# A minibinder against a Sphingomonadaceae addiction module protein

The binder covered a mostly helical face of an addiction module protein from Sphingomonadaceae, where a stretch of aspartates and amide side chains bordered a patch of aromatic and aliphatic ones.

Target sequence: MTAIRSFLLEALQRVVDGGDIEHEELDAAVPNPLTLDPVEKDAWQQLSNWADDADIRQRDANYATLKRDWMQDHIAALKANGS

Starting minibinder, 76 residues: NNYMPITKRQVNQIYNRVVGLLAAHKVSPDISEEEILEYIYSSVESMGLTAESSDEDIEEATYEVFDRVREKLAAQ

A model of the two together, with the target as the first chain:
Amino acid sequence: MTAIRSFLLEALQRVVDGGDIEHEELDAAVPNPLTLDPVEKDAWQQLSNWADDADIRQRDANYATLKRDWMQDHIAALKANGS
Amino acid sequence: NNYMPITKRQVNQIYNRVVGLLAAHKVSPDISEEEILEYIYSSVESMGLTAESSDEDIEEATYEVFDRVREKLAAQ
Repeated sequence: MTAIRSFLLEALQRVVDGGDIEHEELDAAVPNPLTLDPVEKDAWQQLSNWADDADIRQRDANYATLKRDWMQDHIAALKANGS
Repeated sequence: NNYMPITKRQVNQIYNRVVGLLAAHKVSPDISEEEILEYIYSSVESMGLTAESSDEDIEEATYEVFDRVREKLAAQ
């Protein structure tokens, strides 16, 4: 498992557990998302969106619930796609 | 003062906000084009782009997002 894939899994699990991620941390760990494979890029994109949409998540409980559920789906996809 | 261009990252942000809202509220694939545009303009406004970007750049980004949303809905 690559360092970037490990970071993505940790960040996704952190969000599922009630934590957060900011653009600065995401950009530092993944400076060039074009190098990611498709499953990693989908996970990265979801984390990038999470870092951007706190305003919606704060005022729309259905949106926040859906986004957290999507993080779990990305964890499963990363684990199934590789080792 | 000069208006800022709307970046590819910002276009993706608008798109992702709209898709997330549509999914979260289980919006029917029968959604009208006008309703799609309302989600897009609401997201553009909430991101502060109406204060930073020209009307022409906003319109161009809006049509790009609109096309991507229609493609997403058609694939369902």

The binder's first helix lay across this face. Its Arg9 engaged the target's His23 and Asp27, while Gln13, Asn16 and Arg17 met the target's polar stretch of Asn49, Asp52 and Asp55. Further along, Leu21, Ala23 and Ala24 rested on a patch formed by target Ile56, Tyr63, Leu66 and Trp70, and His25 hydrogen-bonded to target Asp60.

All structures and outcomes here came from computation rather than experiment. Each mutant of the binder was made from, and compared with, the best design so far, called the baseline.

## The polar stretch and its border

The first mutant carried Q13R, S46A, T50D and D55A. Gln13 had hydrogen-bonded to target Asp52, Ser46 had grazed target Asp55 and Arg59, and the other two had no steady partner. The set was expected to hurt badly. No reliable pose emerged, so the contacts offered no explanation.

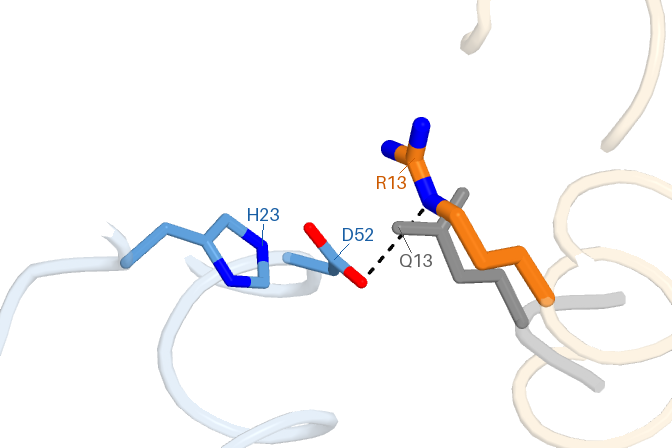
Q13R beside target His23 and Asp52, with the old side chain in gray, the new one in orange and target residues in blue. Only one of the repeated predictions is pictured each time, with dashes for its possible hydrogen bonds; some don't hold up in repeat predictions, and the text doesn't count them.

The next combined Q13R with N16H and G20D. Along the helix from Gln13, Asn16 had leaned on target Asn49, and Gly20 had only skimmed target Tyr63, Leu66 and Trp70. These mutations were expected to help greatly, and the mutant became the baseline.

Arg13 now formed a salt bridge with target Asp52, and His16 reached target Gln45 as well as Asn49. Asp20 hydrogen-bonded to the target's Gln46 and Asn49, paired with its Lys67 and lay against its Tyr63 and Trp70. Filling the space over a glycine with a well-partnered carboxylate probably offset both the nearby charge of target Asp53 and the loss of Arg9's bond to target His23 as the pose shifted. The credit could not be divided among the three mutations.

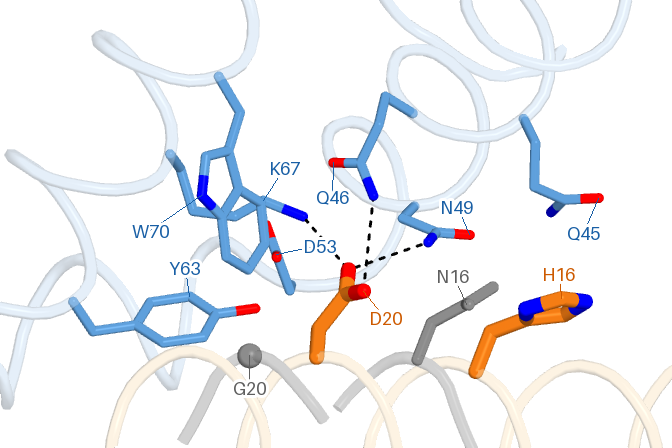
G20D and N16H among target Gln45, Gln46, Asn49, Asp53, Tyr63, Lys67 and Trp70.

H16Y, R17I and A24Q followed. His16 had touched target Gln45 and Asn49, Arg17 had paired with target Asp52 and Asp55, and Ala24 had sat on target Tyr63. This trio was expected to hurt severely and could not be placed with confidence. Isoleucine cannot replace arginine's salt bridges, which was one plausible cause.

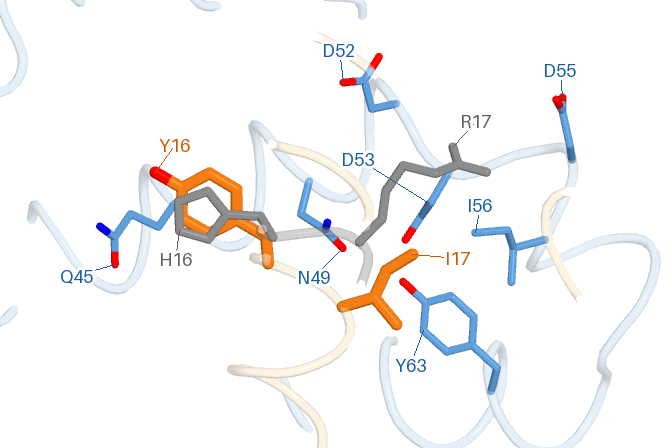
R17I and H16Y with target Gln45, Asn49, Asp52, Asp55 and Ile56.

Another mutant joined Q10E, D20G and S42G. Only Asp20 had steady partners, among them target Gln46, Asn49 and Lys67. The changes were expected to hurt a great deal. Glycine gave up that polar network, and Arg9 lost its salt bridge to target Asp27, although Ala24 gained target Leu66. With the other two sites still out of contact, removing the aspartate was the likeliest cause.

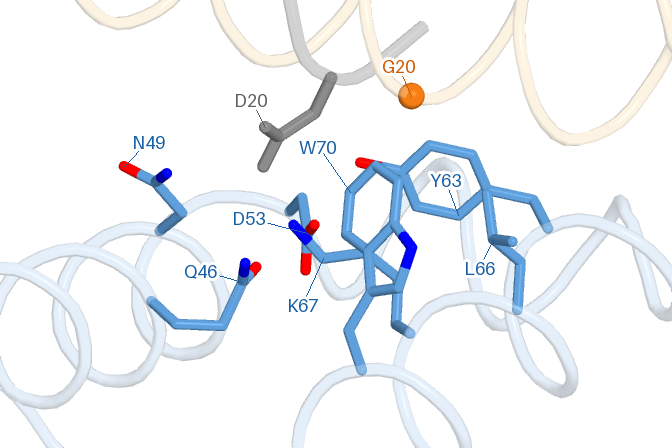
D20G facing target Gln46, Asn49, Tyr63, Lys67 and Trp70.

H16N then came with K26G, T50D and A51E. His16 had rested against target Gln45 and Asn49, whereas the others lay in loops without lasting contacts. Together they were expected to hurt badly. With no dependable pose, lost histidine packing could not be told apart from effects on the loops.

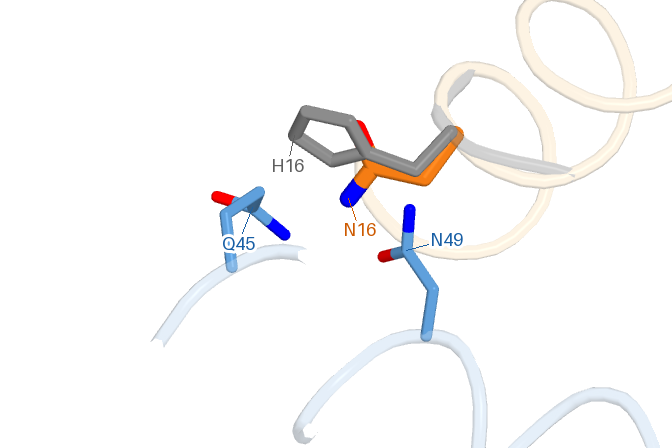
H16N next to target Gln45 and Asn49.

## Along the binder's first helix

L21A, A23P, A24V and S46A were tried together. Leu21 had covered target Ile56 and Tyr63, Ala23 target Trp70, and Ala24 target Tyr63, while Ser46 had brushed target Asp55. The mutant was expected to hurt binding severely, and its placement was uncertain. Trimming the leucine probably removed hydrophobic contact, and proline may have disrupted the helix.

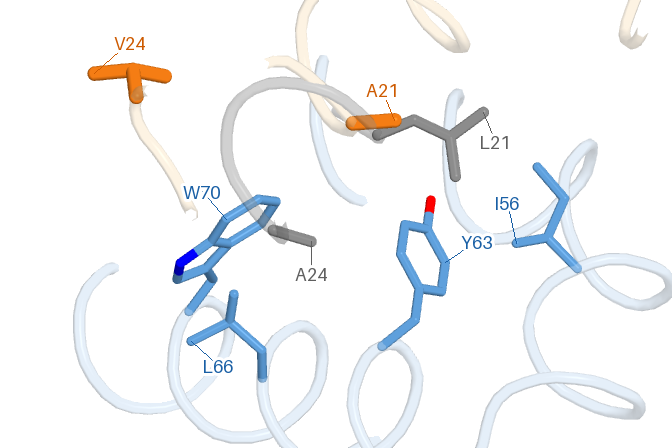
A24V and L21A laid onto the baseline's pose, near target Ile56, Tyr63, Leu66 and Trp70.

Next came H16N, A23E and T50D. His16 had spanned target Gln45 and Asn49, Ala23 had met target Trp70, and Thr50 had no regular partner. These were expected to hurt greatly. Asn16 kept only target Asn49, Glu23 lay on the tryptophan, and Arg9's salt bridge disappeared. Reduced packing and a charge against an aromatic surface could both have contributed.

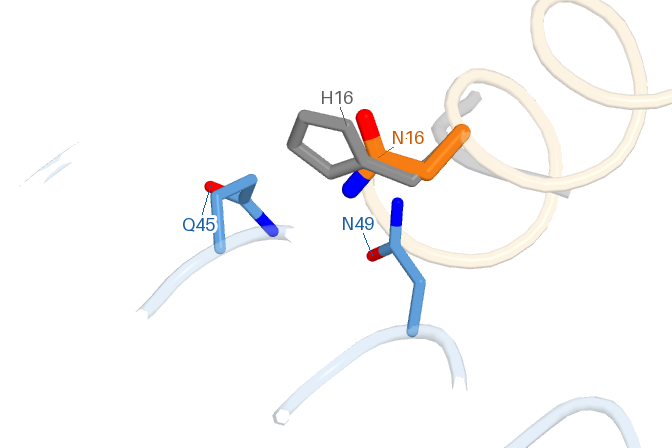
H16N, with target Gln45 and Asn49 alongside.

A further mutant held H16N, V19I, D20G and S53A. His16 and Asp20 had shared target Asn49 and its neighbors, while Val19 and Ser53 had no stable contacts. It was expected to hurt binding heavily. In a shifted pose, Asn16 hydrogen-bonded to target Asn49 and Ile19 grazed target Trp70, apparently too little to replace Asp20's network and Arg9's salt bridge, both of which were lost.

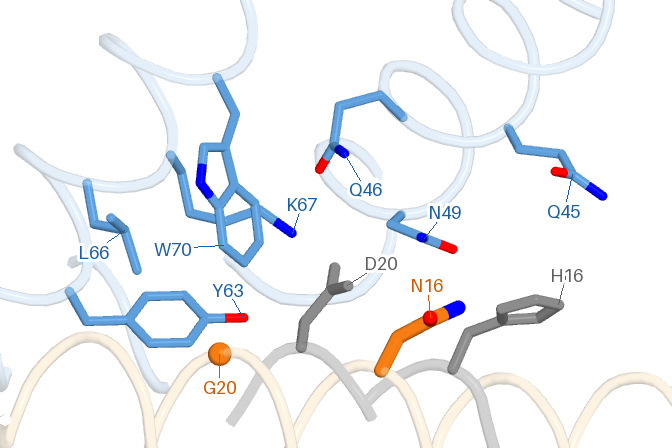
D20G and H16N near target Gln45, Gln46, Asn49, Lys67 and Trp70.

R9K, R13M, D20E and L21A altered the residues that had paired with target Asp27, Asp52 and Lys67, respectively, plus the leucine on target Ile56 and Tyr63. The combination was expected to hurt badly and gave no trustworthy pose. Methionine removed a charge and alanine removed bulk, while even the charge-preserving swaps may have upset salt-bridge geometry.

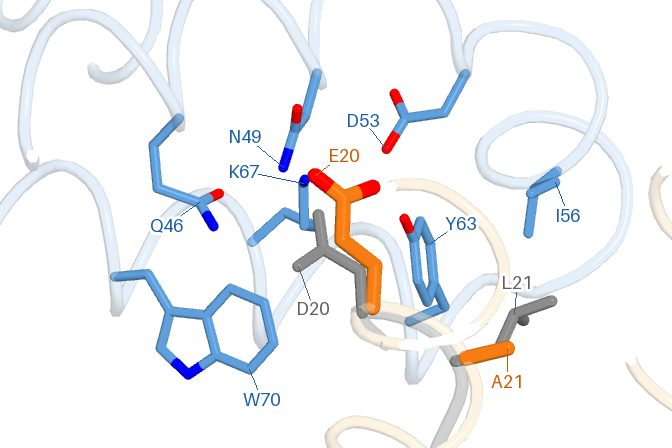
D20E and L21A superimposed on the baseline's pose, with target Gln46, Asn49, Ile56, Tyr63 and Lys67.

Then came R9M, H16R and L21H. Arg9 had paired with target Asp27, His16 had met target Gln45 and Asn49, and Leu21 had lain on target Ile56 and Tyr63. They were expected to hurt severely. No clear binding mode was found, but a lost charge pair and a polar ring on the hydrophobic patch were reasonable suspects.

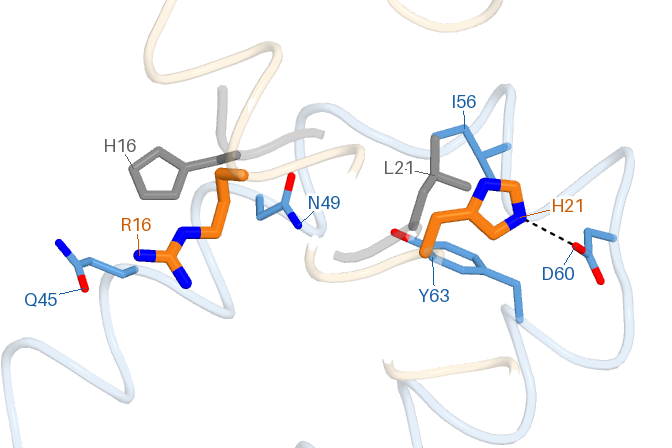
L21H and H16R with target Gln45, Asn49, Ile56, Asp60 and Tyr63.

R9T, R13M and A24I replaced the arginines on target Asp27 and Asp52 and the alanine on target Tyr63. The set was expected to hurt greatly, leaving the pose unresolved. Losing two positive charges opposite an acidic surface seemed a sufficient reason, so the isoleucine's own effect remained unknown.

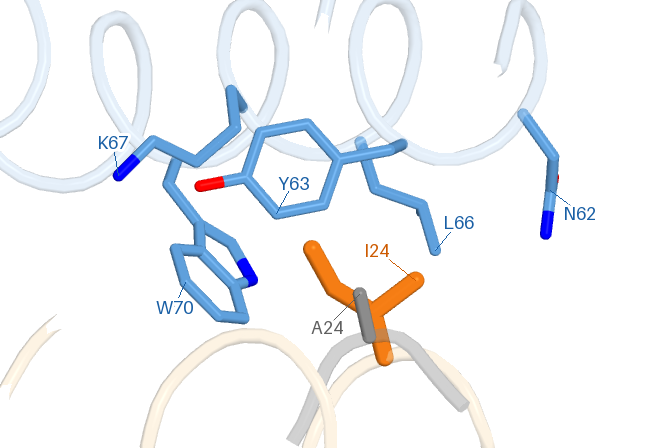
A24I beside target Asn62, Tyr63, Leu66, Lys67 and Trp70.

## The rim and the hydrophobic patch

S43Q, T50D, E52Q and D55A all fell outside the first helix, at binder residues with no steady hold on the target. They were expected to help, and all four entered the baseline. Of the new side chains only Gln43 reached the target, lightly touching its Ile56 and Arg59, so the contacts did little to explain the gain.

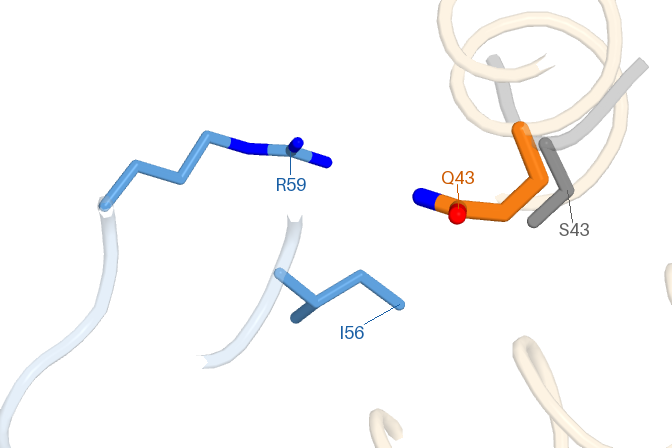
S43Q near target Ile56 and Arg59.

I14L, A24L, S42D and S46A were made on that background. Ala24 had rested on target Tyr63 and Leu66, Ser46 had by then hydrogen-bonded to target Asp55, and the other two had no persistent contacts. This set was expected to help and was carried forward. Leu24 spread over target Tyr63, Leu66, Lys67 and Trp70. The added nonpolar packing plausibly outweighed the loss of the serine's hydrogen bond and of Asp20's contact with target Tyr63.

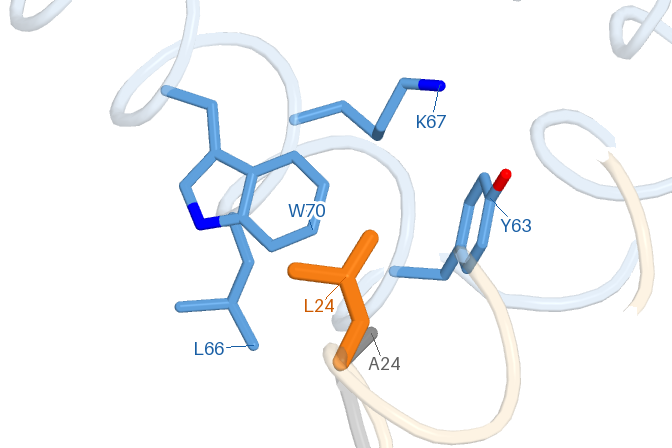
A24L against target Tyr63, Leu66, Lys67 and Trp70.

The following mutant carried K8Q, L24A, D42S and Q43T. Leu24 had covered the patch and Gln43 had brushed target Ile56, while Lys8 and Asp42 had no steady partners. The changes were expected to hurt a great deal. Ala24 retained only target Tyr63, which Asp20 also regained, and Thr43 made no lasting contact. This again suggested that the leucine mattered, though it was never changed alone.

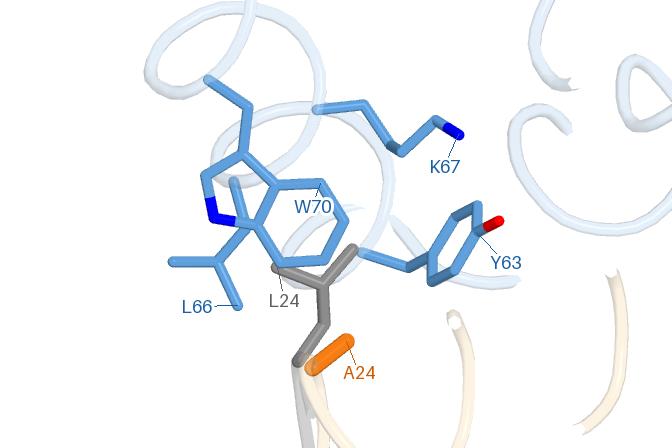
L24A with target Tyr63, Leu66, Lys67 and Trp70.

R9K, H16N, A23Y and Q43V came next. Arg9 had engaged target His23 and Asp27, His16 target Gln45 and Asn49, and Ala23 target Trp70, with Gln43 just reaching target Ile56. The group was expected to hurt badly, and no convincing complex formed. Weakened polar contacts or crowding by the tyrosine might have been responsible.

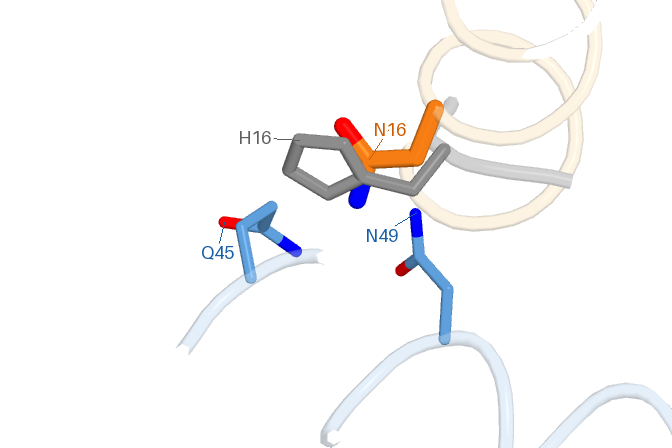
H16N opposite target Gln45 and Asn49.

R13Q, L21Y and H25R changed the arginine paired with target Asp52, the leucine on target Ile56 and Tyr63, and the histidine bonded to target Asp60. They were expected to hurt severely. Gln13 hydrogen-bonded to target His23 and still touched target Asp52, but without a salt bridge. Tyr21 kept only target Tyr63, and Arg25 found no steady partner. These losses probably added up.

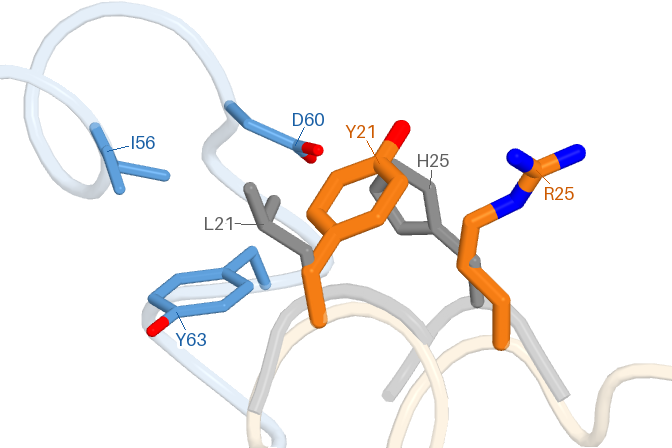
L21Y and H25R beside target Ile56, Asp60 and Tyr63.

## The interface as a whole

The best design carried Q13R, I14L, N16H, G20D, A24L, S42D, S43Q, S46A, T50D, E52Q and D55A, which together were expected to help greatly relative to the start.

Final sequence: NNYMPITKRQVNRLYHRVVDLLALHKVSPDISEEEILEYIYDQVEAMGLDAQSSAEDIEEATYEVFDRVREKLAAQ

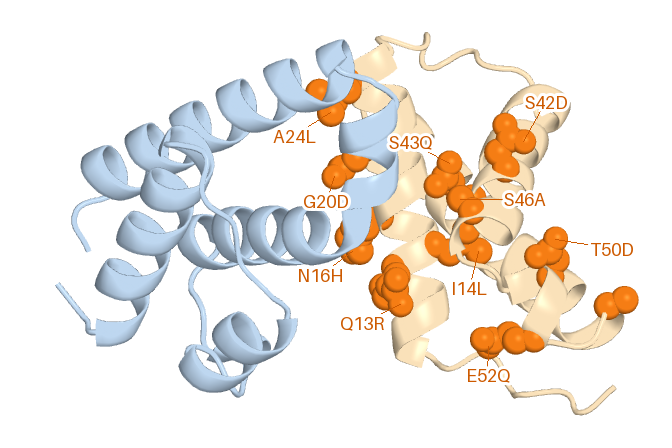
The final complex, with the target in pale blue, the binder in pale orange and side chains that differ from the start as orange spheres.

Its interface was confidently predicted. It also contained every mutation of the first mutant, a reminder that a poor result for a group need not hold for its members in another background.

The predictions favored a first helix matched to both parts of this surface. On the polar side, that meant Arg9, Arg13 and Arg17 facing target Asp27, Asp52 and Asp55, His16 against target Gln45 and Asn49, and a short carboxylate, Asp20, linking target Gln46, Asn49 and Lys67. On the hydrophobic patch, it meant aliphatic Leu21 and Leu24 and a small Ala23, with His25 bonding to target Asp60 at the edge. Although every mutation was judged in company, the predictions argued against replacing the arginines or histidines, returning to glycine at binder position 20, shrinking either leucine, putting a ring at position 21, or placing proline, charge or bulk at position 23.